Engineer: This target ends in a glutamate, an exposed acid at the very tip of the chain, and the binder crowds around it. What are the two molecules?

Analyst: The target is phage tail assembly chaperone G from Lactococcus raffinolactis, possibly one domain of it. The binder is a nanobody, numbered sequentially along the chain shown. Structures and binding outcomes alike come from computational prediction; nothing here is a laboratory measurement.

Target: MSELRLDLMVNGKKKTFIQDRVPLRKAIEYTEKQAELFEKNSENGEITLPLLKRFKVDYVASLFDDEDVTGDLILDGLDTLEDTLIDDILLYRVLGEKKEDVDSELPKGKE
Starting binder: EVQLVESGGGLVQAGGSLRLSCAASGRTFFIQIVGWFRQAPGKERTFVARIGWIGGSTYYADSVKGRFTISRDNAKNTVYLQMNSLKPEDTAIYYCAASFILSLGNEYHYWGQGTQVTVSS

The predicted pose of the binder on its target:
Amino acid sequence: MSELRLDLMVNGKKKTFIQDRVPLRKAIEYTEKQAELFEKNSENGEITLPLLKRFKVDYVASLFDDEDVTGDLILDGLDTLEDTLIDDILLYRVLGEKKEDVDSELPKGKE
Amino acid sequence: EVQLVESGGGLVQAGGSLRLSCAASGRTFFIQIVGWFRQAPGKERTFVARIGWIGGSTYYADSVKGRFTISRDNAKNTVYLQMNSLKPEDTAIYYCAASFILSLGNEYHYWGQGTQVTVSS
Repeated sequence: MSELRLDLMVNGKKKTFIQDRVPLRKAIEYTEKQAELFEKNSENGEITLPLLKRFKVDYVASLFDDEDVTGDLILDGLDTLEDTLIDDILLYRVLGEKKEDVDSELPKGKE
Repeated sequence: EVQLVESGGGLVQAGGSLRLSCAASGRTFFIQIVGWFRQAPGKERTFVARIGWIGGSTYYADSVKGRFTISRDNAKNTVYLQMNSLKPEDTAIYYCAASFILSLGNEYHYWGQGTQVTVSS
């Protein structure tokens, strides 16, 4: 079973947080909650980057049994150069996809 | 992983209609959105329409609003693109795409092979 790992800057020092397993129920919950966010906000352009990022980060924090791991801890502890980490966790660790099974090309004319 | 297979393309005269299908198989439970894109020869792939897989909300490119309708059949894991009032400018390979997660710009992580639509004058 592959561990879920966050390396965060906390009070100026690197700290590692580990979660050993993510129950399948969590993946189902993510899918349902993301769909609710999408439907509530999508048709009129109300999903903003901060709203989407907050939702994802709070969800990833909720995967850890360690109560010290919060959405704010993640937001404060990640560097802007690590911008893709949260999506990678969601796609590859929580939802169980392999990178070789994902076509990552972006279509021109995004929505 | 998800596999997407498009069908329903073909040759049609301007003003005519076609209905495209996109059948999804594999880990379809986790799909969040499904979209249609198109690519004309020598041009870049562009967005056409998308639908929320679970909730069904829709969004269309301005160039197709009022002429194209995207829909979903839950029982068949299939998304449709009803194309009416077709114009020669609609000529392209049409691709179905899907994603498990929302991202900036609604990036799509799975793609079908495409189906050709040709609209003659």

Engineer: So that glutamate is the target's Glu111. What else does the starting binder touch?

Analyst: In the model, the binder's Arg50, Asn106 and Tyr108 all reach Glu111. Elsewhere, CDR1 and CDR3 lie against target helices rich in leucine, with Gln34, Phe38 and Glu97 nearby. The starting design is the first running best.

Engineer: Round one is Leu102Pro, in CDR3. Describe its binding consequence.

Analyst: Decline, and the predicted drop is large. The binder's Leu102 packs against the target's Gln34, Phe38 and Leu52, while its backbone hydrogen-bonds to Gln34 and Lys56. The model cannot place Pro102 reliably. Proline's restricted backbone probably suits such a backbone-anchored position badly. The start remains the running best.

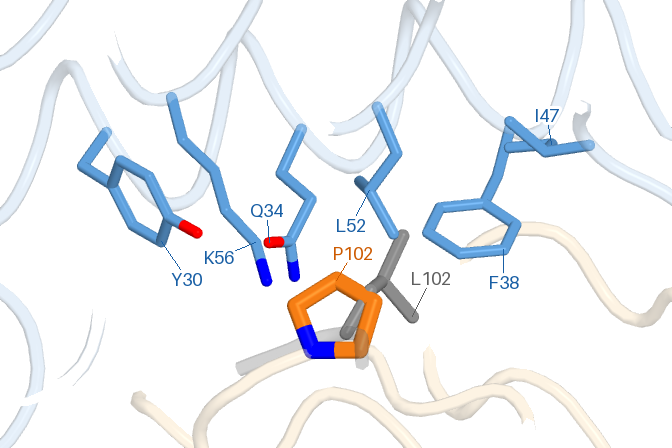
Leu102Pro in close-up, with the old side chain gray, the new one orange and target residues, including Gln34, Phe38 and Leu52, blue. Here and below, any dashes link polar atoms that lie close in one sampled model; some don't hold up in repeat predictions, and the text doesn't count them.

Engineer: Next, Phe100Leu/Tyr108Pro, both in CDR3. Is it predicted to bind more tightly or more loosely than the running best?

Analyst: More loosely, by the prediction. Leu100 keeps Phe100's contacts with the target's Leu91, Leu95 and Glu97, and the backbone bond to Gln34. Pro108 loses the hydrogen bond Tyr108 makes to Glu111. That loss may matter, but the pair cannot divide the blame. Neither replacement is carried forward.

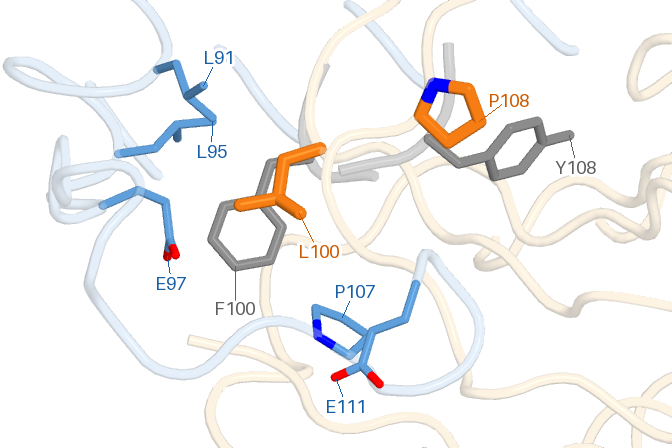
Phe100Leu/Tyr108Pro in close-up, with the target's Leu91, Leu95, Glu97, Pro107 and Glu111.

Engineer: Then Ser57Lys/Tyr108Phe, in CDR2 and CDR3. Does it cost us anything in binding?

Analyst: Yes, some binding is predicted to be lost. Lys57 retains hydrogen bonds to the target's Glu39 and Ser42 and adds packing on Phe38. Phe108 has no hydroxyl, and the bond to Glu111 goes. That is a plausible reason, though this round cannot separate the two replacements. The start stands.

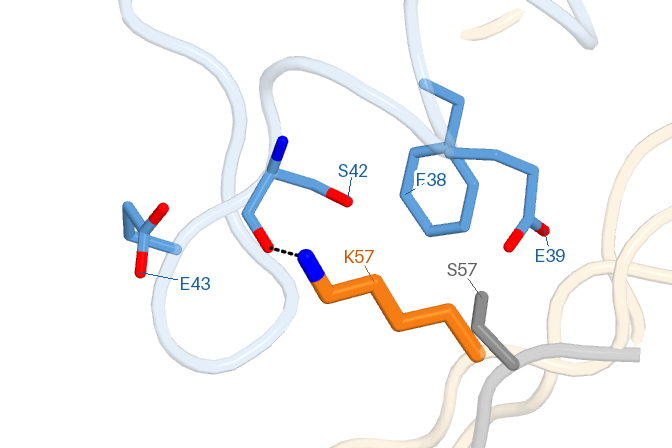
Ser57Lys in close-up, with the target's Phe38, Glu39, Ser42 and Glu43.

Engineer: What would you expect Arg27Tyr/Ser103Gly, in CDR1 and CDR3, to do to the strength of binding?

Analyst: Probably weaken it, according to the model. Arg27 forms a salt bridge with the target's Glu97 and a hydrogen bond to the backbone of Leu95; Tyr27 only packs on Gly96. Losing a positive charge beside an acid is a likely contributor. Position 103 makes only slight contact either way, and its share is unknown. The running best is unchanged.

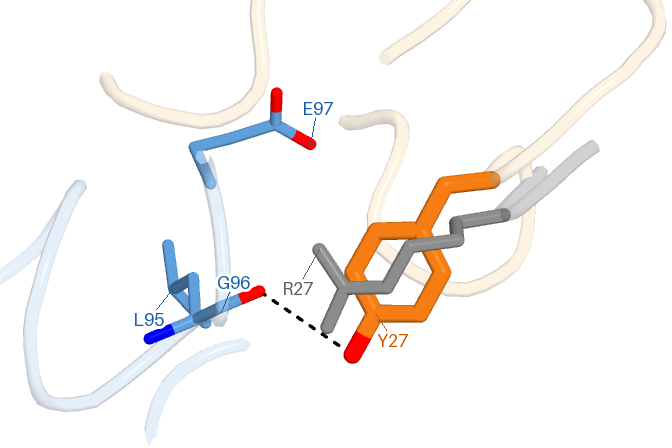
Arg27Tyr in close-up, with the target's Leu95, Gly96 and Glu97.

Engineer: Gln32Thr, in CDR1: one word?

Analyst: Decline, with a large predicted loss. Gln32's side chain hydrogen-bonds to the backbone of the target's Thr31 and Ala35, and it packs on Gln34 and Ala35. Thr32 has no dependable placement in the model. Threonine is shorter, so it may not span the same contacts. Gln32 stays.

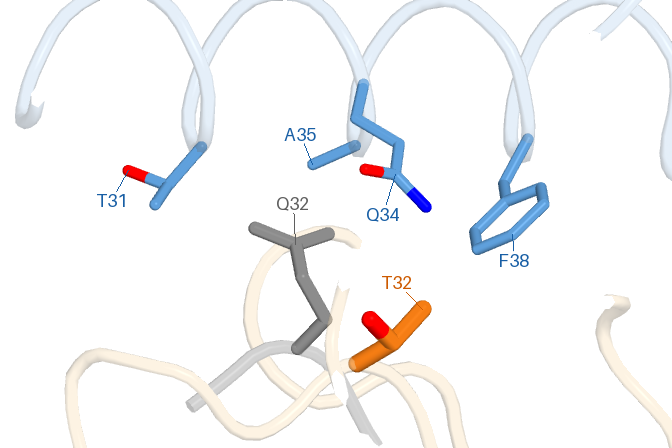
Gln32Thr in close-up, with the target's Thr31, Gln34, Ala35 and Phe38.

Engineer: Now Asn106His, in CDR3. Does the prediction put it tighter or looser than the running best?

Analyst: Tighter than the reference, as predicted. Asn106 hydrogen-bonds to the target's Glu111 and packs on it. His106 keeps the packing, but its hydrogen bond moves to the backbone of Gly45. The larger, still polar ring may simply fill this spot better. His106 is carried forward in the new running best.

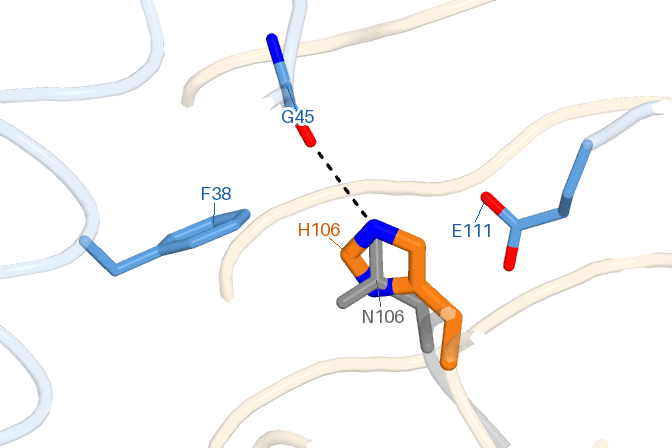
Asn106His in close-up, with the target's Phe38, Gly45 and Glu111.

Engineer: Gly105Ala/His106Asn puts the asparagine back and alters its CDR3 neighbor. Any cost in binding?

Analyst: Yes, the model predicts a loss. Asn106 packs on Glu111 and bonds to it backbone to backbone, while Ala105 gains packing on the target's Phe38. The binder also shifts, and its Glu1 loses its contacts with Glu97 and Asp101. Asparagine was already the weaker choice at 106, so alanine's own effect stays unclear. Gly105 and His106 remain.

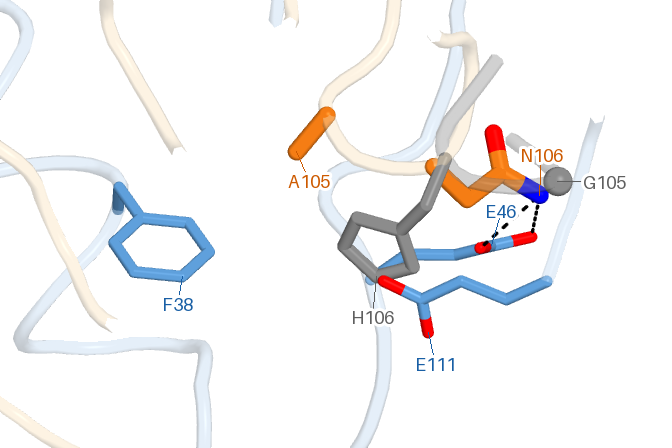
Gly105Ala/His106Asn in close-up, the old binder laid onto the new pose, with the target's Phe38, Glu46 and Glu111.

Engineer: Tyr108Phe returns, this time alone. What should it do to binding strength?

Analyst: Probably weaken it, the prediction says. Tyr108's hydrogen bond to the target's Glu111 disappears, and Phe108 merely grazes Asp103. The ring survives but the hydroxyl does not, so the hydroxyl seems to be worth keeping. Phe47 and Arg50 also lose their packing on Glu111. Tyr108 stays.

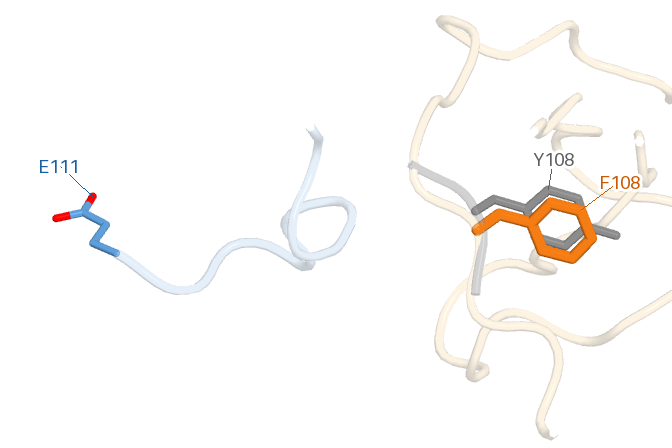
Tyr108Phe in close-up, with the target's Glu111.

Engineer: Arg50Lys/Tyr110Thr, in CDR2 and CDR3. One word again?

Analyst: Decline, predicted to be large. Arg50 has a salt bridge with the target's Glu111; Lys50 forms one with Glu46 instead, in a different overall pose. Thr110 loses Tyr110's hydrogen bond to Glu97 and its packing on Glu97, Asp101 and Val102. Threonine's lack of a ring may hurt, but the two effects are entangled. Neither replacement is kept.

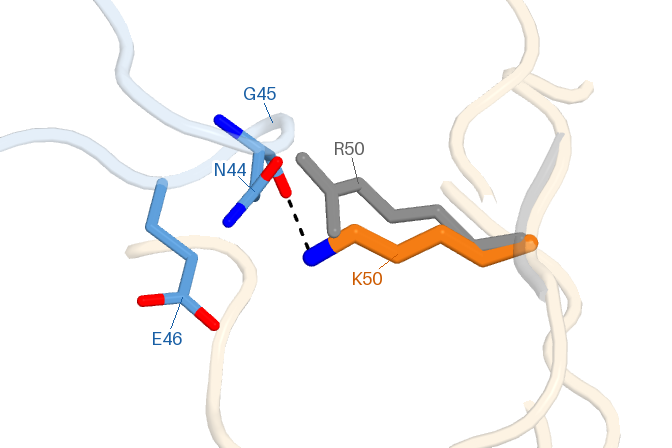
Arg50Lys in close-up, the old binder laid onto the new pose, with the target's Asn44, Gly45 and Glu46.

Engineer: With Phe30Leu/Phe100Glu, in CDR1 and CDR3, is binding modelled as tighter or looser?

Analyst: Looser, and by a wide predicted margin. Phe30 packs on the target's Ala27 and Leu95; Phe100 sits against Leu91, Leu95 and Glu97. The model gives neither new side chain a trustworthy position. An acid at 100 would probably be unwelcome beside greasy leucines and another acid, though Leu30 may contribute. Both phenylalanines stay.

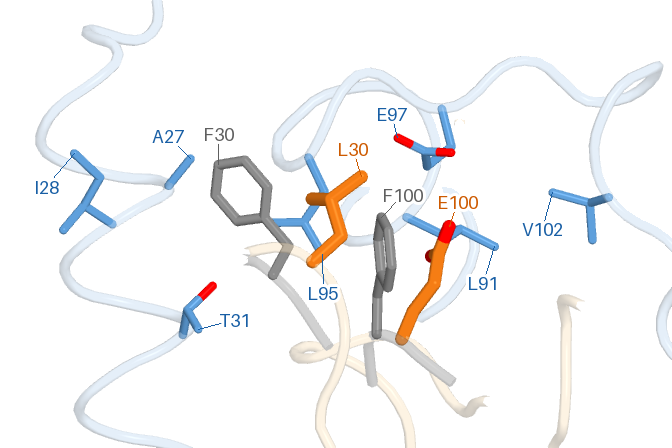
Phe30Leu/Phe100Glu in close-up, the variant laid onto the earlier design's pose, with target residues including Ala27, Leu91, Leu95 and Glu97.

Engineer: Does Gly56Pro/Phe100Ser, in CDR2 and CDR3, cost anything?

Analyst: Yes, a large loss of binding is predicted. Gly56 only brushes the target's Glu39, whereas Phe100 has the leucine contacts just described. Neither replacement settles into a reliable pose. Serine is small and polar, a likely poor substitute for phenylalanine there, but Pro56 could also be responsible. The running best holds.

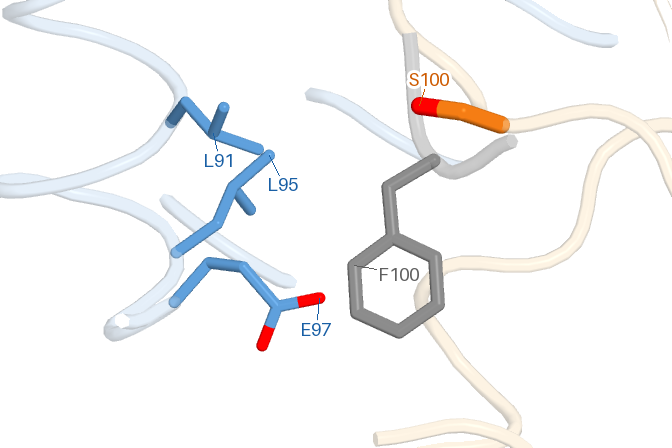
Phe100Ser in close-up, with the target's Leu91, Leu95 and Glu97.

Engineer: Back to 108 with Tyr108Val. What effect is expected?

Analyst: Probably a strong weakening, by the model's estimate. Tyr108's hydrogen bond to the target's Glu111 has no counterpart, because valine's side chain cannot form one. It also lacks the aromatic ring. Val108 is not placed with any certainty, so the contacts say little more. Tyrosine remains.

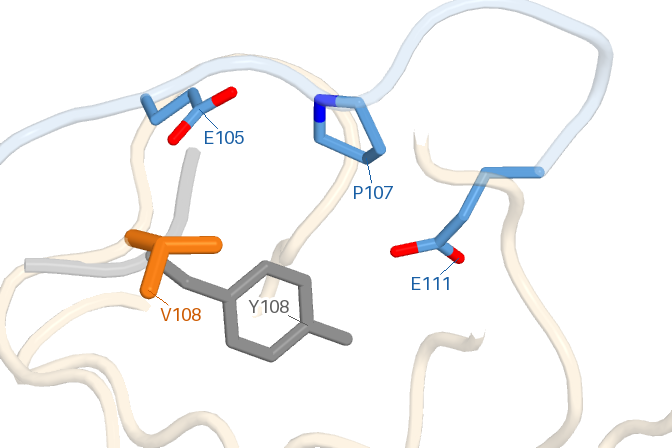
Tyr108Val in close-up, the variant laid onto the earlier design's pose, with the target's Glu105, Pro107 and Glu111.

Engineer: And Tyr108Gln, which can still hydrogen-bond? One word.

Analyst: Decline, again large in the prediction. Gln108 has no dependable pose, so its bond to the target's Glu111 cannot be assumed. Beside the phenylalanine and valine results, this suggests that the position favors a ring and a polar group together. Tyr108 is retained.

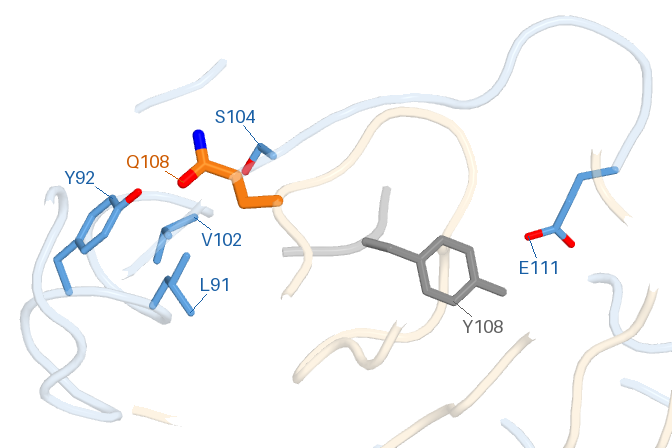
Tyr108Gln in close-up, the variant laid onto the earlier design's pose, with target residues including Leu91, Val102, Ser104 and Glu111.

Engineer: Ile33Ser/Gly56Asp, in CDR1 and CDR2: tighter or looser, as predicted?

Analyst: Much looser, on the computed ranking. Ile33 packs on the target's Phe38, but Ser33 finds no lasting partner, nor does Asp56. The binder shifts and Glu1 gives up its contacts with Glu97 and Asp101. Swapping a greasy side chain for a small polar one may weaken the Phe38 contact, while Asp56 adds a negative charge near Glu39. Their shares are unresolved, and neither advances.

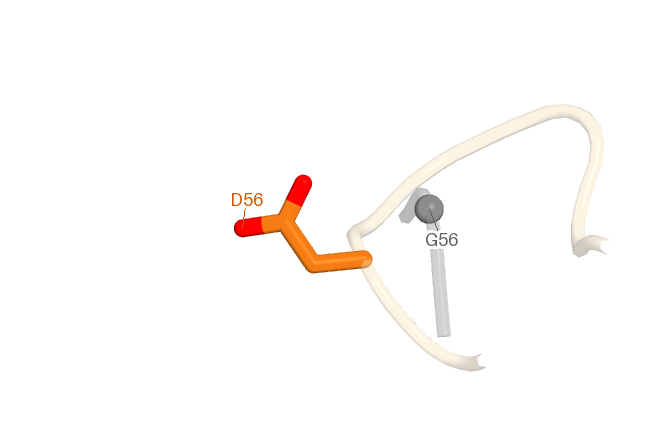
Gly56Asp in close-up, the old binder laid onto the new pose, with no target residue close enough to be drawn.

Engineer: Does Gly105Ile, alone in CDR3, carry a binding cost?

Analyst: Yes, a large one is predicted. Gly105 hardly meets the target, whereas Ile105 packs on its Phe38 and Ile47. Despite that gain, the binder shifts and Glu1 loses its contacts. The bulk of isoleucine probably forces an unfavorable adjustment. Glycine stays.

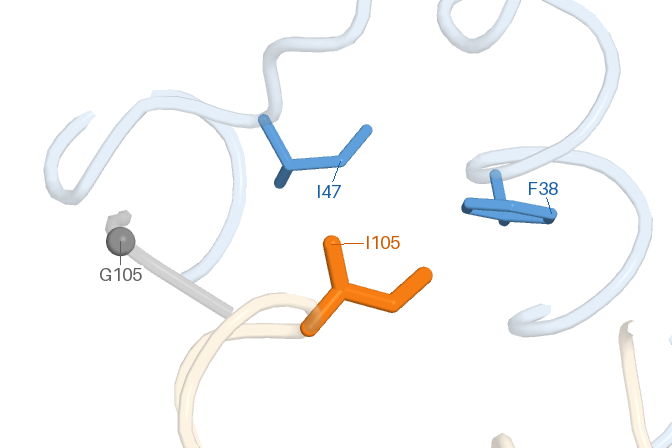
Gly105Ile in close-up, the old binder laid onto the new pose, with the target's Phe38 and Ile47.

Engineer: What would you expect from Tyr59Lys/Leu102Ile, in CDR2 and CDR3?

Analyst: Probably stronger binding, the model indicates. Tyr59 packs on the target's Asn44; Lys59 instead packs on Glu111 and hydrogen-bonds to its backbone. Ile102 keeps all of Leu102's contacts. A positive side chain near an acid is a reasonable explanation, but the pair does not isolate it. Both replacements join His106 in the new running best.

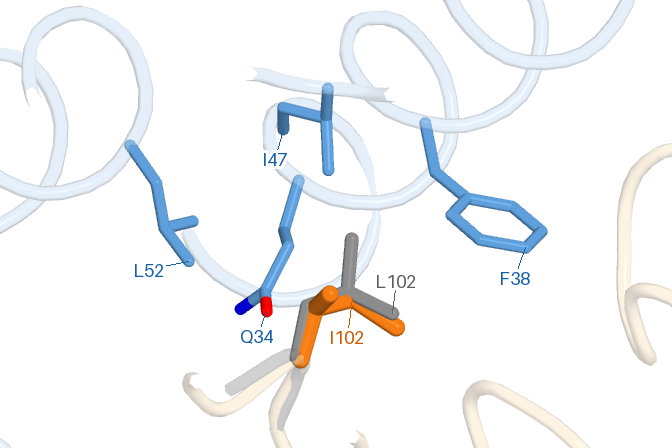
Leu102Ile in close-up, with the target's Gln34, Phe38, Ile47 and Leu52.

Engineer: Leu104Tyr/Gly105Ser, neighbors in CDR3. One word?

Analyst: Decline, with a large predicted drop. Leu104 packs on the target's Leu49, but Tyr104 makes only glancing contact there. Ser105 gains little, and His106 loses its hydrogen bond to Glu111. Tyrosine's size may fit poorly, though serine's part cannot be separated. The running best is unchanged.

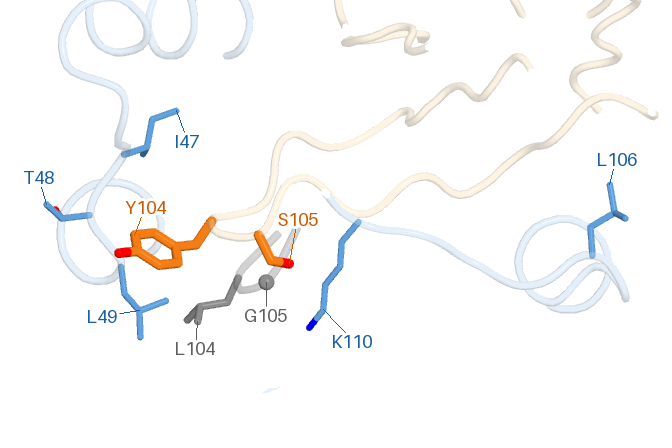
Leu104Tyr/Gly105Ser in close-up, with the target's Ile47, Thr48, Leu49, Leu106 and Lys110.

Engineer: Ser103Thr, also in CDR3: does the model favor tighter or looser binding?

Analyst: Looser, by a large predicted margin. Ser103 lies lightly against the target's Leu52, Lys56 and Asp87. Thr103 gains a backbone hydrogen bond to Gln34, yet the pose shifts and Gln32 loses its bond to Thr31's backbone. Threonine's extra bulk may be the problem; the contacts alone do not settle it. Ser103 stays.

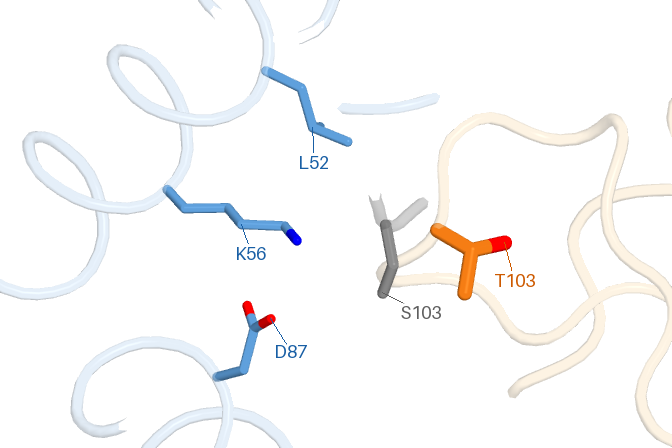
Ser103Thr in close-up, with the target's Leu52, Lys56 and Asp87.

Engineer: Which design finishes as the overall best?

Analyst: The one carrying Tyr59Lys, Leu102Ile and Asn106His. It is predicted to bind far better than the start, with moderate confidence in its interface.

Final binder: EVQLVESGGGLVQAGGSLRLSCAASGRTFFIQIVGWFRQAPGKERTFVARIGWIGGSTKYADSVKGRFTISRDNAKNTVYLQMNSLKPEDTAIYYCAASFIISLGHEYHYWGQGTQVTVSS

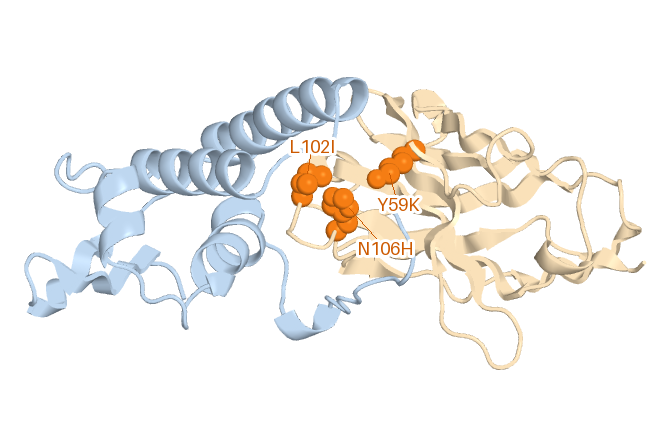
The whole final complex, with the target pale blue, the binder pale orange and the side chains that differ from the start shown as orange spheres.

Engineer: What does this target want from a binder?

Analyst: Around the target's Glu111, the predictions favor Tyr108 most clearly: phenylalanine, valine and glutamine each lose on their own. They also favor His106 over asparagine. Lys59 looks suitable, but it arrived with Ile102. Arg50 and Arg27 offer positive charge to Glu111 and Glu97, though their replacements were tested only in pairs.

Against the helices, Gln32 should keep its reach and polarity. Position 102 wants a branched greasy side chain, leucine or isoleucine, and not proline. Phe100, Ile33 and Leu104 appear to favor greasy contacts, and Tyr110 an aromatic one with a hydroxyl, but again the evidence comes from pairs.

Avoid bulk at Gly105 and Ser103, where isoleucine and threonine respectively lose alone, even while gaining contacts. Be wary of proline or aspartate at Gly56, and of acids near Glu97, with the same doubt about paired replacements. An added contact is no guarantee of a better prediction if the whole binder must shift to make it.